The target is the nucleoid-associated protein NMS_2522 from Flavobacteriaceae.

Target sequence: MLGDMMGMMGKLKETQQKVEDTKKRMSTVLIDEKSSDGLINITVTADRQIKTIEIADELLEDKEQLEDYLILNLNKALNRASEIYDKEVAAVASEGMPNIPGMDMFK

Starting minibinder, 76 residues: SPARRRRFRRFTRQAAAMVYRMLAEGPDEATLDKLLEFIELLLDAVGPEDAEVKQILQDAYRAAQRAKAEWRARNN

Predicted complex (target, then binder):
């Protein structure tokens, strides 16, 4: 009984550490989001930090168009970052679920 | 996902049952500290949408805390 609990605790701690390490790694994962016409390119990290915004000179001529491009493409970049973050963290957390001796009967 | 949530709830009920069986054995303070740590690790894994699971773990935690207080009263 105590040995089974200690085994589960060890696995939970290991998984918790892997999840934390994965979250830290997300700050180094870069995502490029470019508009279909190539006029704006936004780079964010998977933990949703904006790194660069590259704007073609054509967009500087129409303030309202530039604002619309920024809103659309920033939201797309940040949503894509969130999807990658959630997928990576969930994958690590799911694989680290303890396999408890005797627990397989709870299917 | 519903399947993952169902599996986590089942796992948590098993873990809580194990805690209660260990409490019934009259464990010493060192074992009670390990039980408290185990439940804390499980509570850290619970999402906000799993209120029933959280309640099960909180009840087990209170039971372990009560057992530790009783042990300390007998030995202090």
């Amino acid at each position: 009984m105590l040995g089974d609990m200690m085994g589960m605790m060890g696995k939970l701690k290991e998984t918790q550490q892997k999840v934390e390490d994965t979250k830290k790694r997300m700050s180094t994962v870069l995502i490029d989001e470019k508009s279909s016409d190539g006029l704006i390119n936004i780079t964010v990290t998977a933990d949703r930090q904006i790194k660069t915004i590259e704007i073609a000179d054509e967009l500087l001529e129409d303030k309202e168009q530039l604002e619309d491009y920024l809103i659309l493409n920033l939201n797309k970049a940040l949503n894509r970052a969130s999807e990658i973050y959630d997928k990576e963290v969930a994958a690590v957390a799911s694989e680290g679920m303890p396999n408890i001796p005797g627990m397989d009967m709870f299917k | 996902s519903p399947a993952r949530r169902r599996r986590f709830r089942r796992f948590t009920r098993q873990a809580a049952a194990m805690v209660y069986r260990m409490l019934a054995e009259g464990p010493d303070e060192a074992t009670l500290d390990k039980l408290l740590e185990f439940i804390e690790l499980l509570l850290d894994a619970v999402g906000p949408e799993d209120a029933e699971v959280k309640q099960i773990l909180q009840d087990a935690y209170r039971a372990a805390q009560r057992a530790k207080a009783e042990w300390r009263a007998r030995n202090n």

All structures and binding outcomes here are computed predictions that would need confirming by experiment.

Q: Is the L42D variant predicted to bind better than the starting design?

A: No, it is predicted to be worse. Leu42, on the binder's second helix, rests against the target's Leu12. With aspartate there, the binder has no reliably predicted position on the target. A likely reason is that a short, charged side chain makes a poor partner for a greasy leucine. The starting design remains the incumbent, the best design so far.

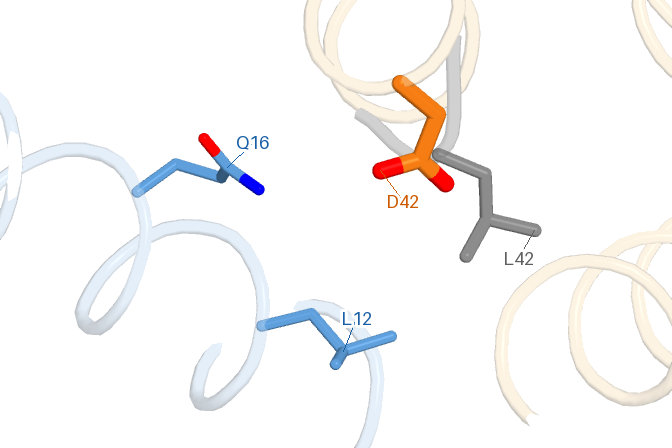
L42D beside target Leu12 and Gln16, with the old side chain in gray, the new one in orange and the target's residues in blue. Dashes in these pictures mark polar contacts in a single prediction; the discussion ignores those that don't recur across predictions.

Q: How is V46Y expected to bind relative to the incumbent?

A: Binding is likely to be much improved. Val46, on the binder's second helix, makes no consistent contact with the target. Tyrosine reaches target Leu12, Ala93 and Met97 and forms a hydrogen bond to the backbone of Ala93. The binder's first helix gains contacts too, with Arg4, Arg7 and Phe8 meeting target Ala91, Met97 and Ser94, respectively. The ring probably fills a space that valine is too short to reach. V46Y is carried forward.

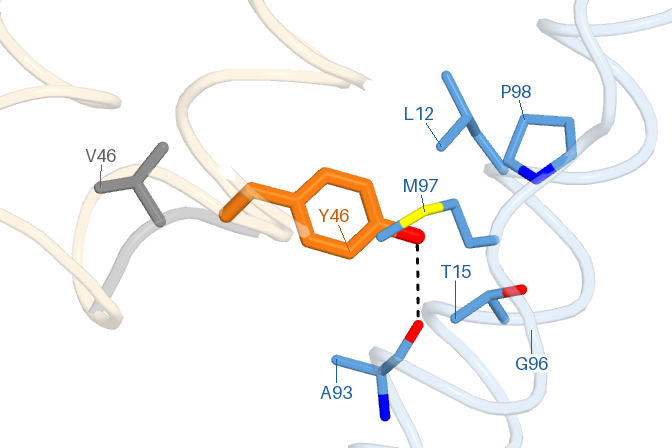
V46Y among target Leu12, Ala93 and Met97, with the old binder superimposed on the new pose.

Q: Is predicted binding preserved in the L41Y variant?

A: No, it is predicted to fall sharply. Leu41, on the binder's second helix, nestles against target Met9, Leu12 and Lys13. The tyrosine variant yields no trustworthy model of the complex, so there are no new contacts to inspect. A broad, rigid ring may simply not fit here. The incumbent keeps Leu41.

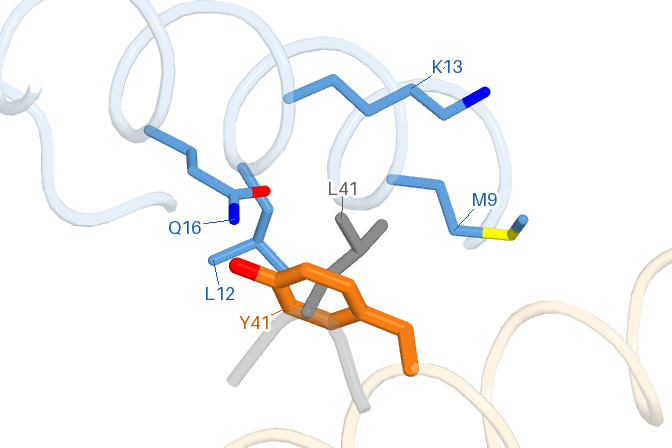
L41Y beside target Met9, Leu12, Lys13 and Gln16.

Q: Should R21A be a priority when choosing which binders to make?

A: There is no particular reason to favor it, as predicted binding is about the same. Arg21, on the binder's first helix, touches target Met1, and alanine does too. Arginine's length and positive charge seem to add little here. The incumbent stands.

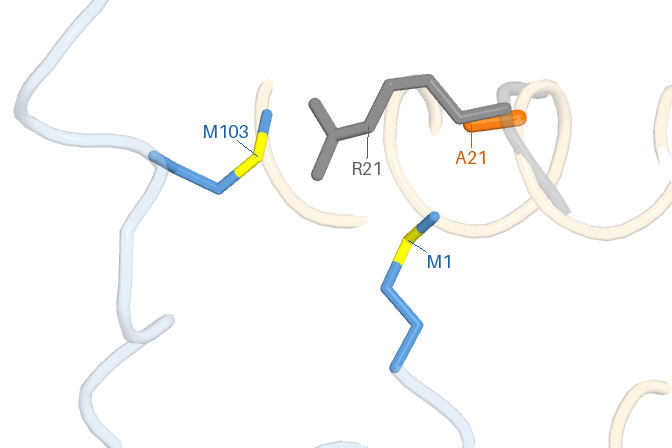
R21A near target Met1 and Met103.

Q: If we introduce R4M, should we expect the binder to improve?

A: No, expect no meaningful difference. Near the start of the binder's first helix, Arg4 lies against target Ala90, Ala91 and Ser94. Methionine keeps only the Ser94 contact, which suggests that this side chain's contacts with the alanines are dispensable. Arg4 stays.

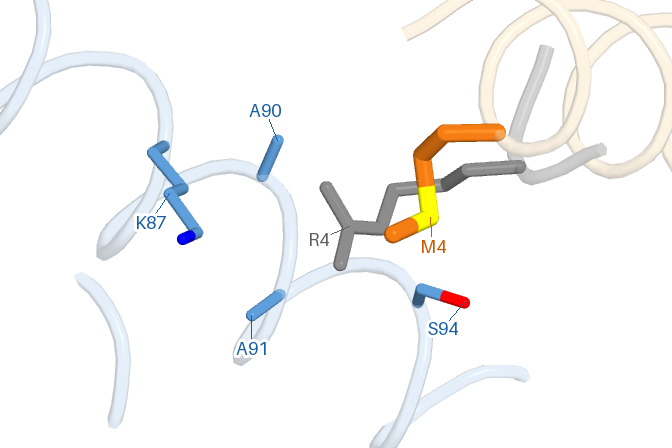
R4M alongside target Lys87, Ala90, Ala91 and Ser94.

Q: Is M18F/E49L predicted to be the better binder in this round?

A: Yes, it is predicted to be better. On the binder's first helix, Met18 touches target Met1, Met5 and Met8. Phenylalanine keeps those partners and adds target Ile100 and Pro101. On the second helix, binder Glu49 rests on target Ala90, whereas its leucine replacement only grazes target Ala93. Binder Met22 also loses contact with target Leu2.

An aromatic ring among flexible methionines is a plausible source of the gain, but the changes arrive together, so neither can take the credit alone. Both join the incumbent.

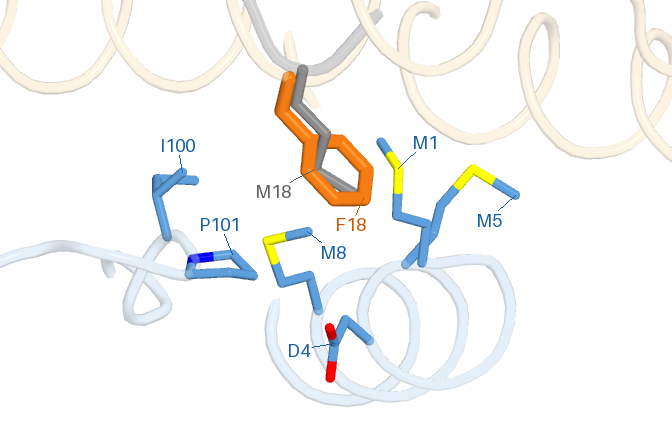
M18F among target Met1, Met5, Met8, Ile100 and Pro101.

Q: What is the expected outcome of F18Y against the incumbent?

A: Binding is likely comparable. Like Phe18, the binder's Tyr18 sits against target Met5, Met8, Ile100 and Pro101. At target Met1, a hydrogen bond to the backbone replaces the packing contact, and binder Lys34 now reaches target Leu2. The new bond may only repay the cost of taking a hydroxyl group out of water. Phe18 is retained.

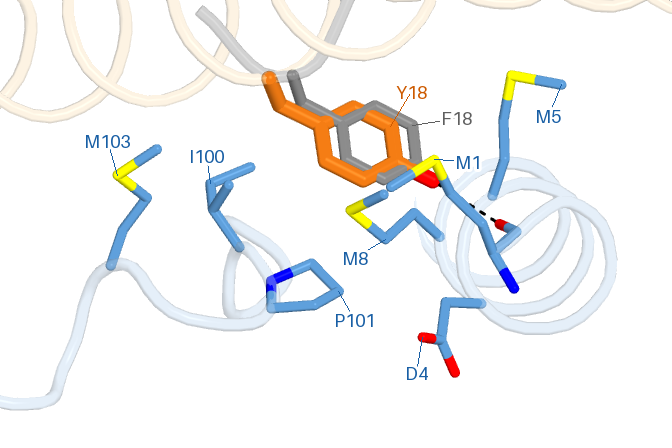
F18Y surrounded by target Met1, Met5, Met8, Ile100 and Pro101.

Q: Does the L41F variant preserve modelled binding?

A: No, modelled binding is greatly reduced. Phenylalanine at binder position 41 still touches target Met9 and Leu12 but loses leucine's contact with target Lys13. The salt bridge from binder Glu37 to that lysine also goes, as does the contact between binder Met22 and target Met5. Together with L41Y, this suggests that an aromatic ring disturbs the fit here, with or without a hydroxyl. Leu41 stays.

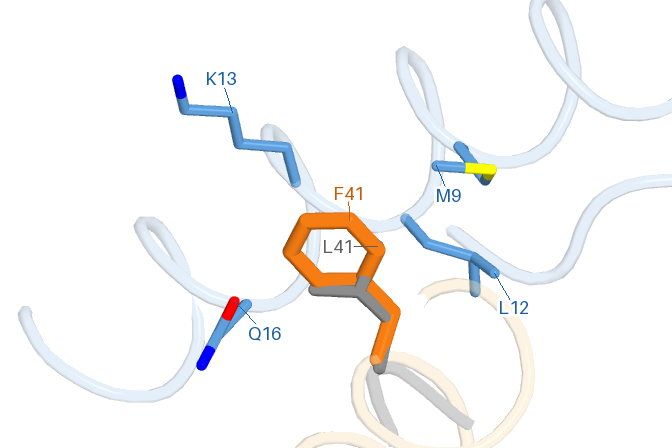
L41F facing target Met9, Leu12, Lys13 and Gln16.

Q: Does E37W deserve priority among the binders to make?

A: No, move it down the list, because predicted binding falls. Glu37, on the binder's second helix, touches target Met9 and forms a salt bridge with target Lys13. Tryptophan contacts both but cannot pair with the lysine's charge. Its bulk may be awkward here, though the contacts alone do not settle the cause. A new hydrogen bond from binder Arg21 to the backbone of target Pro101 does not rescue the variant, and the incumbent holds.

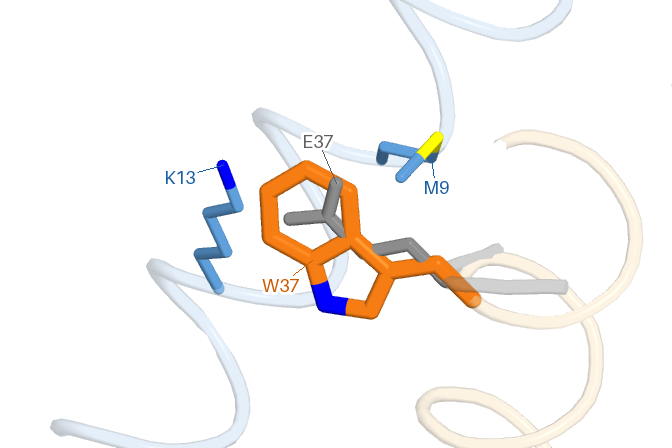
E37W next to target Met9 and Lys13.

Q: Should we expect an improvement from introducing A45I?

A: Yes, an improvement is expected. Ala45, on the binder's second helix, only brushes target Ala93. Isoleucine settles against that residue and also against target Leu12, Thr15 and Gln16. The larger, branched hydrophobic side chain appears to fill a gap between these helical stretches of the target. The design comes out ahead even though binder Tyr46 loses a hydrogen bond to the backbone of target Met97. A45I is carried forward.

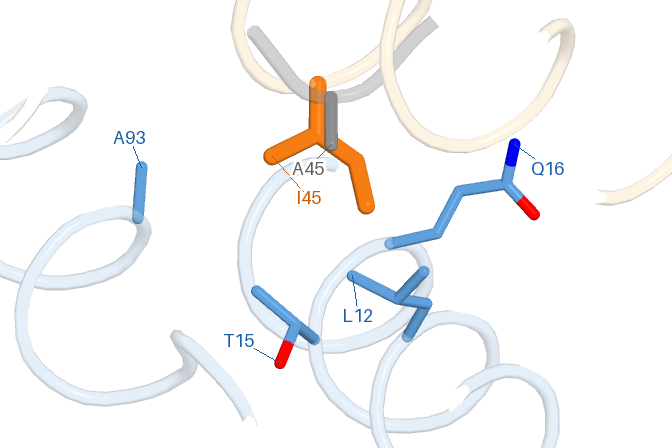
A45I among target Leu12, Thr15, Gln16 and Ala93.

Q: Is L41M/Y46A predicted to bind better than the incumbent?

A: No, it is predicted to be worse. Methionine at binder position 41 keeps leucine's contacts with target Met9, Leu12 and Lys13 and adds Gln16. Alanine at position 46 gives up tyrosine's packing and hydrogen bond at target Ala93 and scarcely reaches target Met97. Elsewhere, binder Phe8 and Ile45 pick up Met97 as binder Arg7 lets go of it, and binder Glu37 loses its salt bridge.

Given the V46Y round, the missing tyrosine is the likelier cause, although this pair does not isolate it. Neither change is kept.

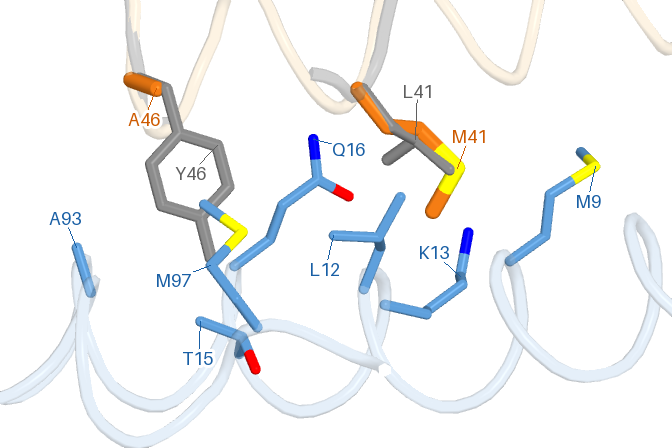
L41M/Y46A with target Met9, Leu12, Lys13, Gln16, Ala93 and Met97.

Q: Where is E37L expected to stand relative to the incumbent?

A: It is likely comparable. Leucine at binder position 37 makes only a glancing contact with target Met9 and has no salt bridge to target Lys13. Glutamate's charge pairing therefore looks optional, and the decline with E37W more probably reflects tryptophan's size or shape. Glu37 remains.

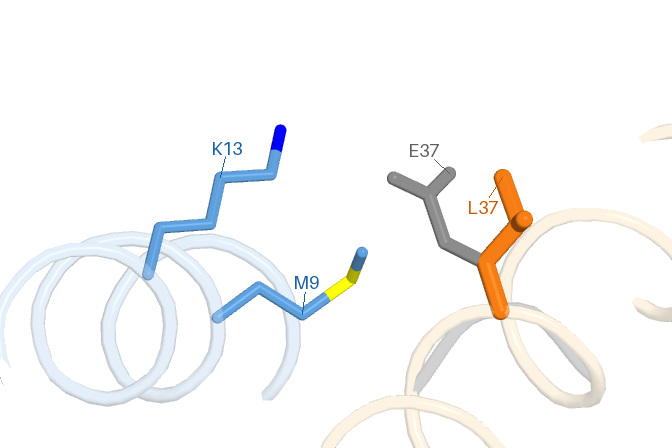
E37L next to target Met9 and Lys13.

Q: Is computed binding preserved with L42H/I45L?

A: No, computed binding drops steeply. Histidine at binder position 42 hardly meets target Leu12, which the original leucine rests against. At position 45, leucine keeps target Leu12, Thr15 and Gln16 but trades Ala93 for Val19. Contacts on the first helix shift as well, with binder Phe8 moving from target Ala93 to Met97.

A polar residue at 42 may be the problem, echoing L42D, but the altered shape at 45 could also contribute. The incumbent keeps Leu42 and Ile45.

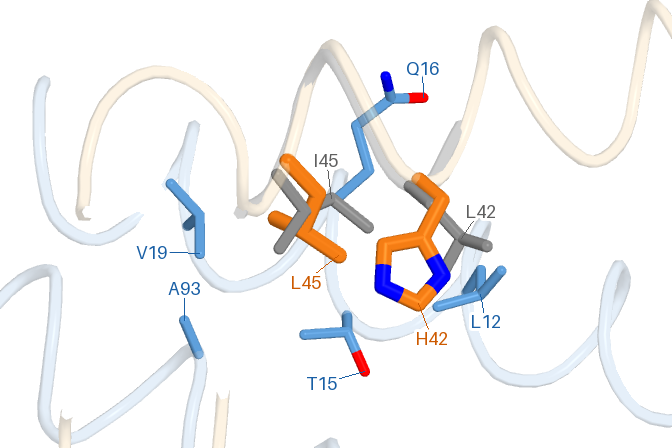
L42H/I45L with target Leu12, Thr15, Gln16, Val19 and Ala93.

Q: Is there a case for prioritizing R21E?

A: Not especially, since predicted binding is essentially unchanged. In the incumbent, binder Arg21 only skims target Met1, Pro101, Gly102 and Met103, while glutamate lies against Met1. Neither removing nor reversing the charge makes much difference, which points to a tolerant position at the edge of the interface. Arg21 stays.

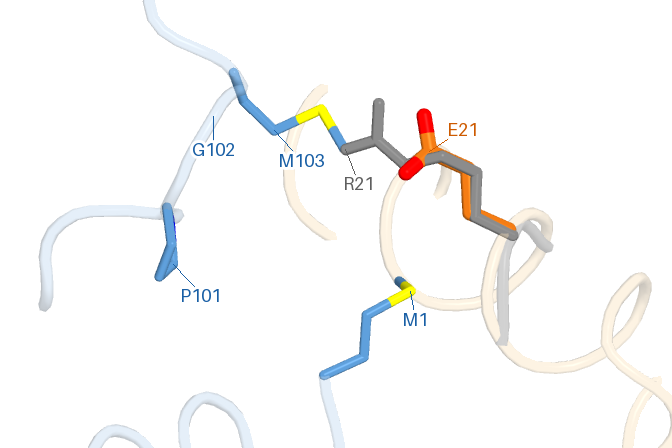
R21E near target Met1, Pro101, Gly102 and Met103.

Q: If we make A17G/I45R, should we expect a better binder?

A: No, expect a large decline. Ala17, on the binder's first helix, touches target Met103, while glycine has no lasting contact. Arginine at position 45 keeps isoleucine's packing with target Leu12 and Ala93, adds Val19, and hydrogen-bonds to Thr15, Gln16 and the Leu12 backbone. However, binder Leu41 loses target Leu12, and binder Asp44 loses its hydrogen bond to target Gln16.

Burying arginine's charge may cost more than its hydrogen bonds return, and glycine tends to destabilize helices. Either change could be responsible, and neither is adopted.

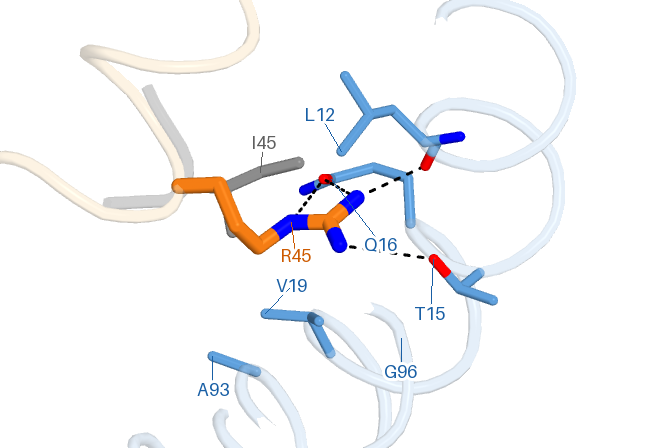
I45R among target Leu12, Thr15, Gln16, Val19 and Ala93.

Q: Is the A17W variant predicted to be the better binder?

A: No, it is predicted to be comparable. Tryptophan at binder position 17 keeps alanine's contact with target Met103 and extends to target Gly102 and Phe106. The contacts do not explain the lack of a gain, though this end of the target may be too flexible to reward extra packing. The incumbent keeps Ala17.

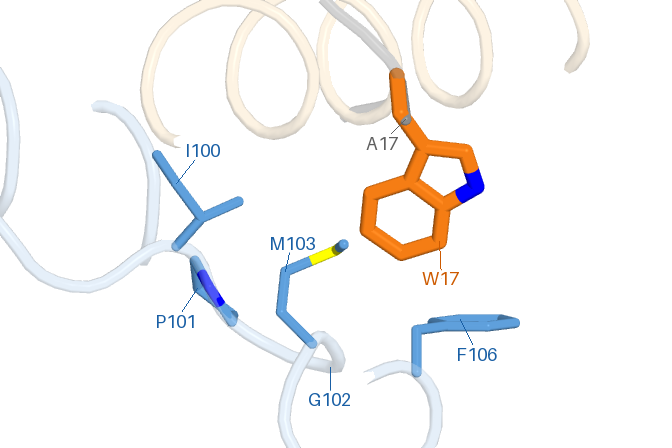
A17W beside target Gly102, Met103 and Phe106.

The best design in the series carries M18F/A45I/V46Y/E49L. It is predicted to bind far better than the starting design, and its interface is modelled with confidence.

Final sequence: SPARRRRFRRFTRQAAAFVYRMLAEGPDEATLDKLLEFIELLLDIYGPLDAEVKQILQDAYRAAQRAKAEWRARNN

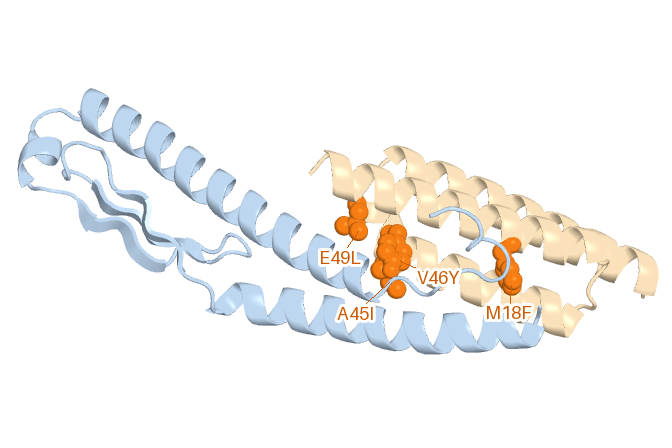
The whole final complex, with the target in pale blue, the binder in pale orange and the side chains that differ from the start as orange spheres.

For this target, the predictions favor a closely fitted hydrophobic face spread across the binder's first and second helices. The clearest preferences lie on the second helix. Binder Leu41 and Leu42 supply aliphatic packing around target Leu12, binder Ile45 spans from that leucine to target Ala93, and binder Tyr46 lays a ring against target Ala93 and Met97 while hydrogen-bonding to the backbone.

On the first helix, phenylalanine and tyrosine serve about equally well at position 18, among the target's N-terminal methionines, though the predicted gain with Phe18 is never separated from Leu49. Binder Phe8, Phe11 and Phe38 also line the modelled interface but are not varied. Binder positions 4 and 21 tolerate the replacements tried, position 17 accepts tryptophan, and position 37 can trade its salt bridge for leucine.

The predictions argue against aromatic rings at binder position 41, aspartate at 42 and tryptophan at 37. With less certainty, because they appear only in paired changes, they also disfavor histidine at 42, leucine or arginine at 45, alanine at 46 and glycine at 17. Overall, they favor filling gaps in the core with uncharged side chains of matching shape, while extra contacts at the edges bring little.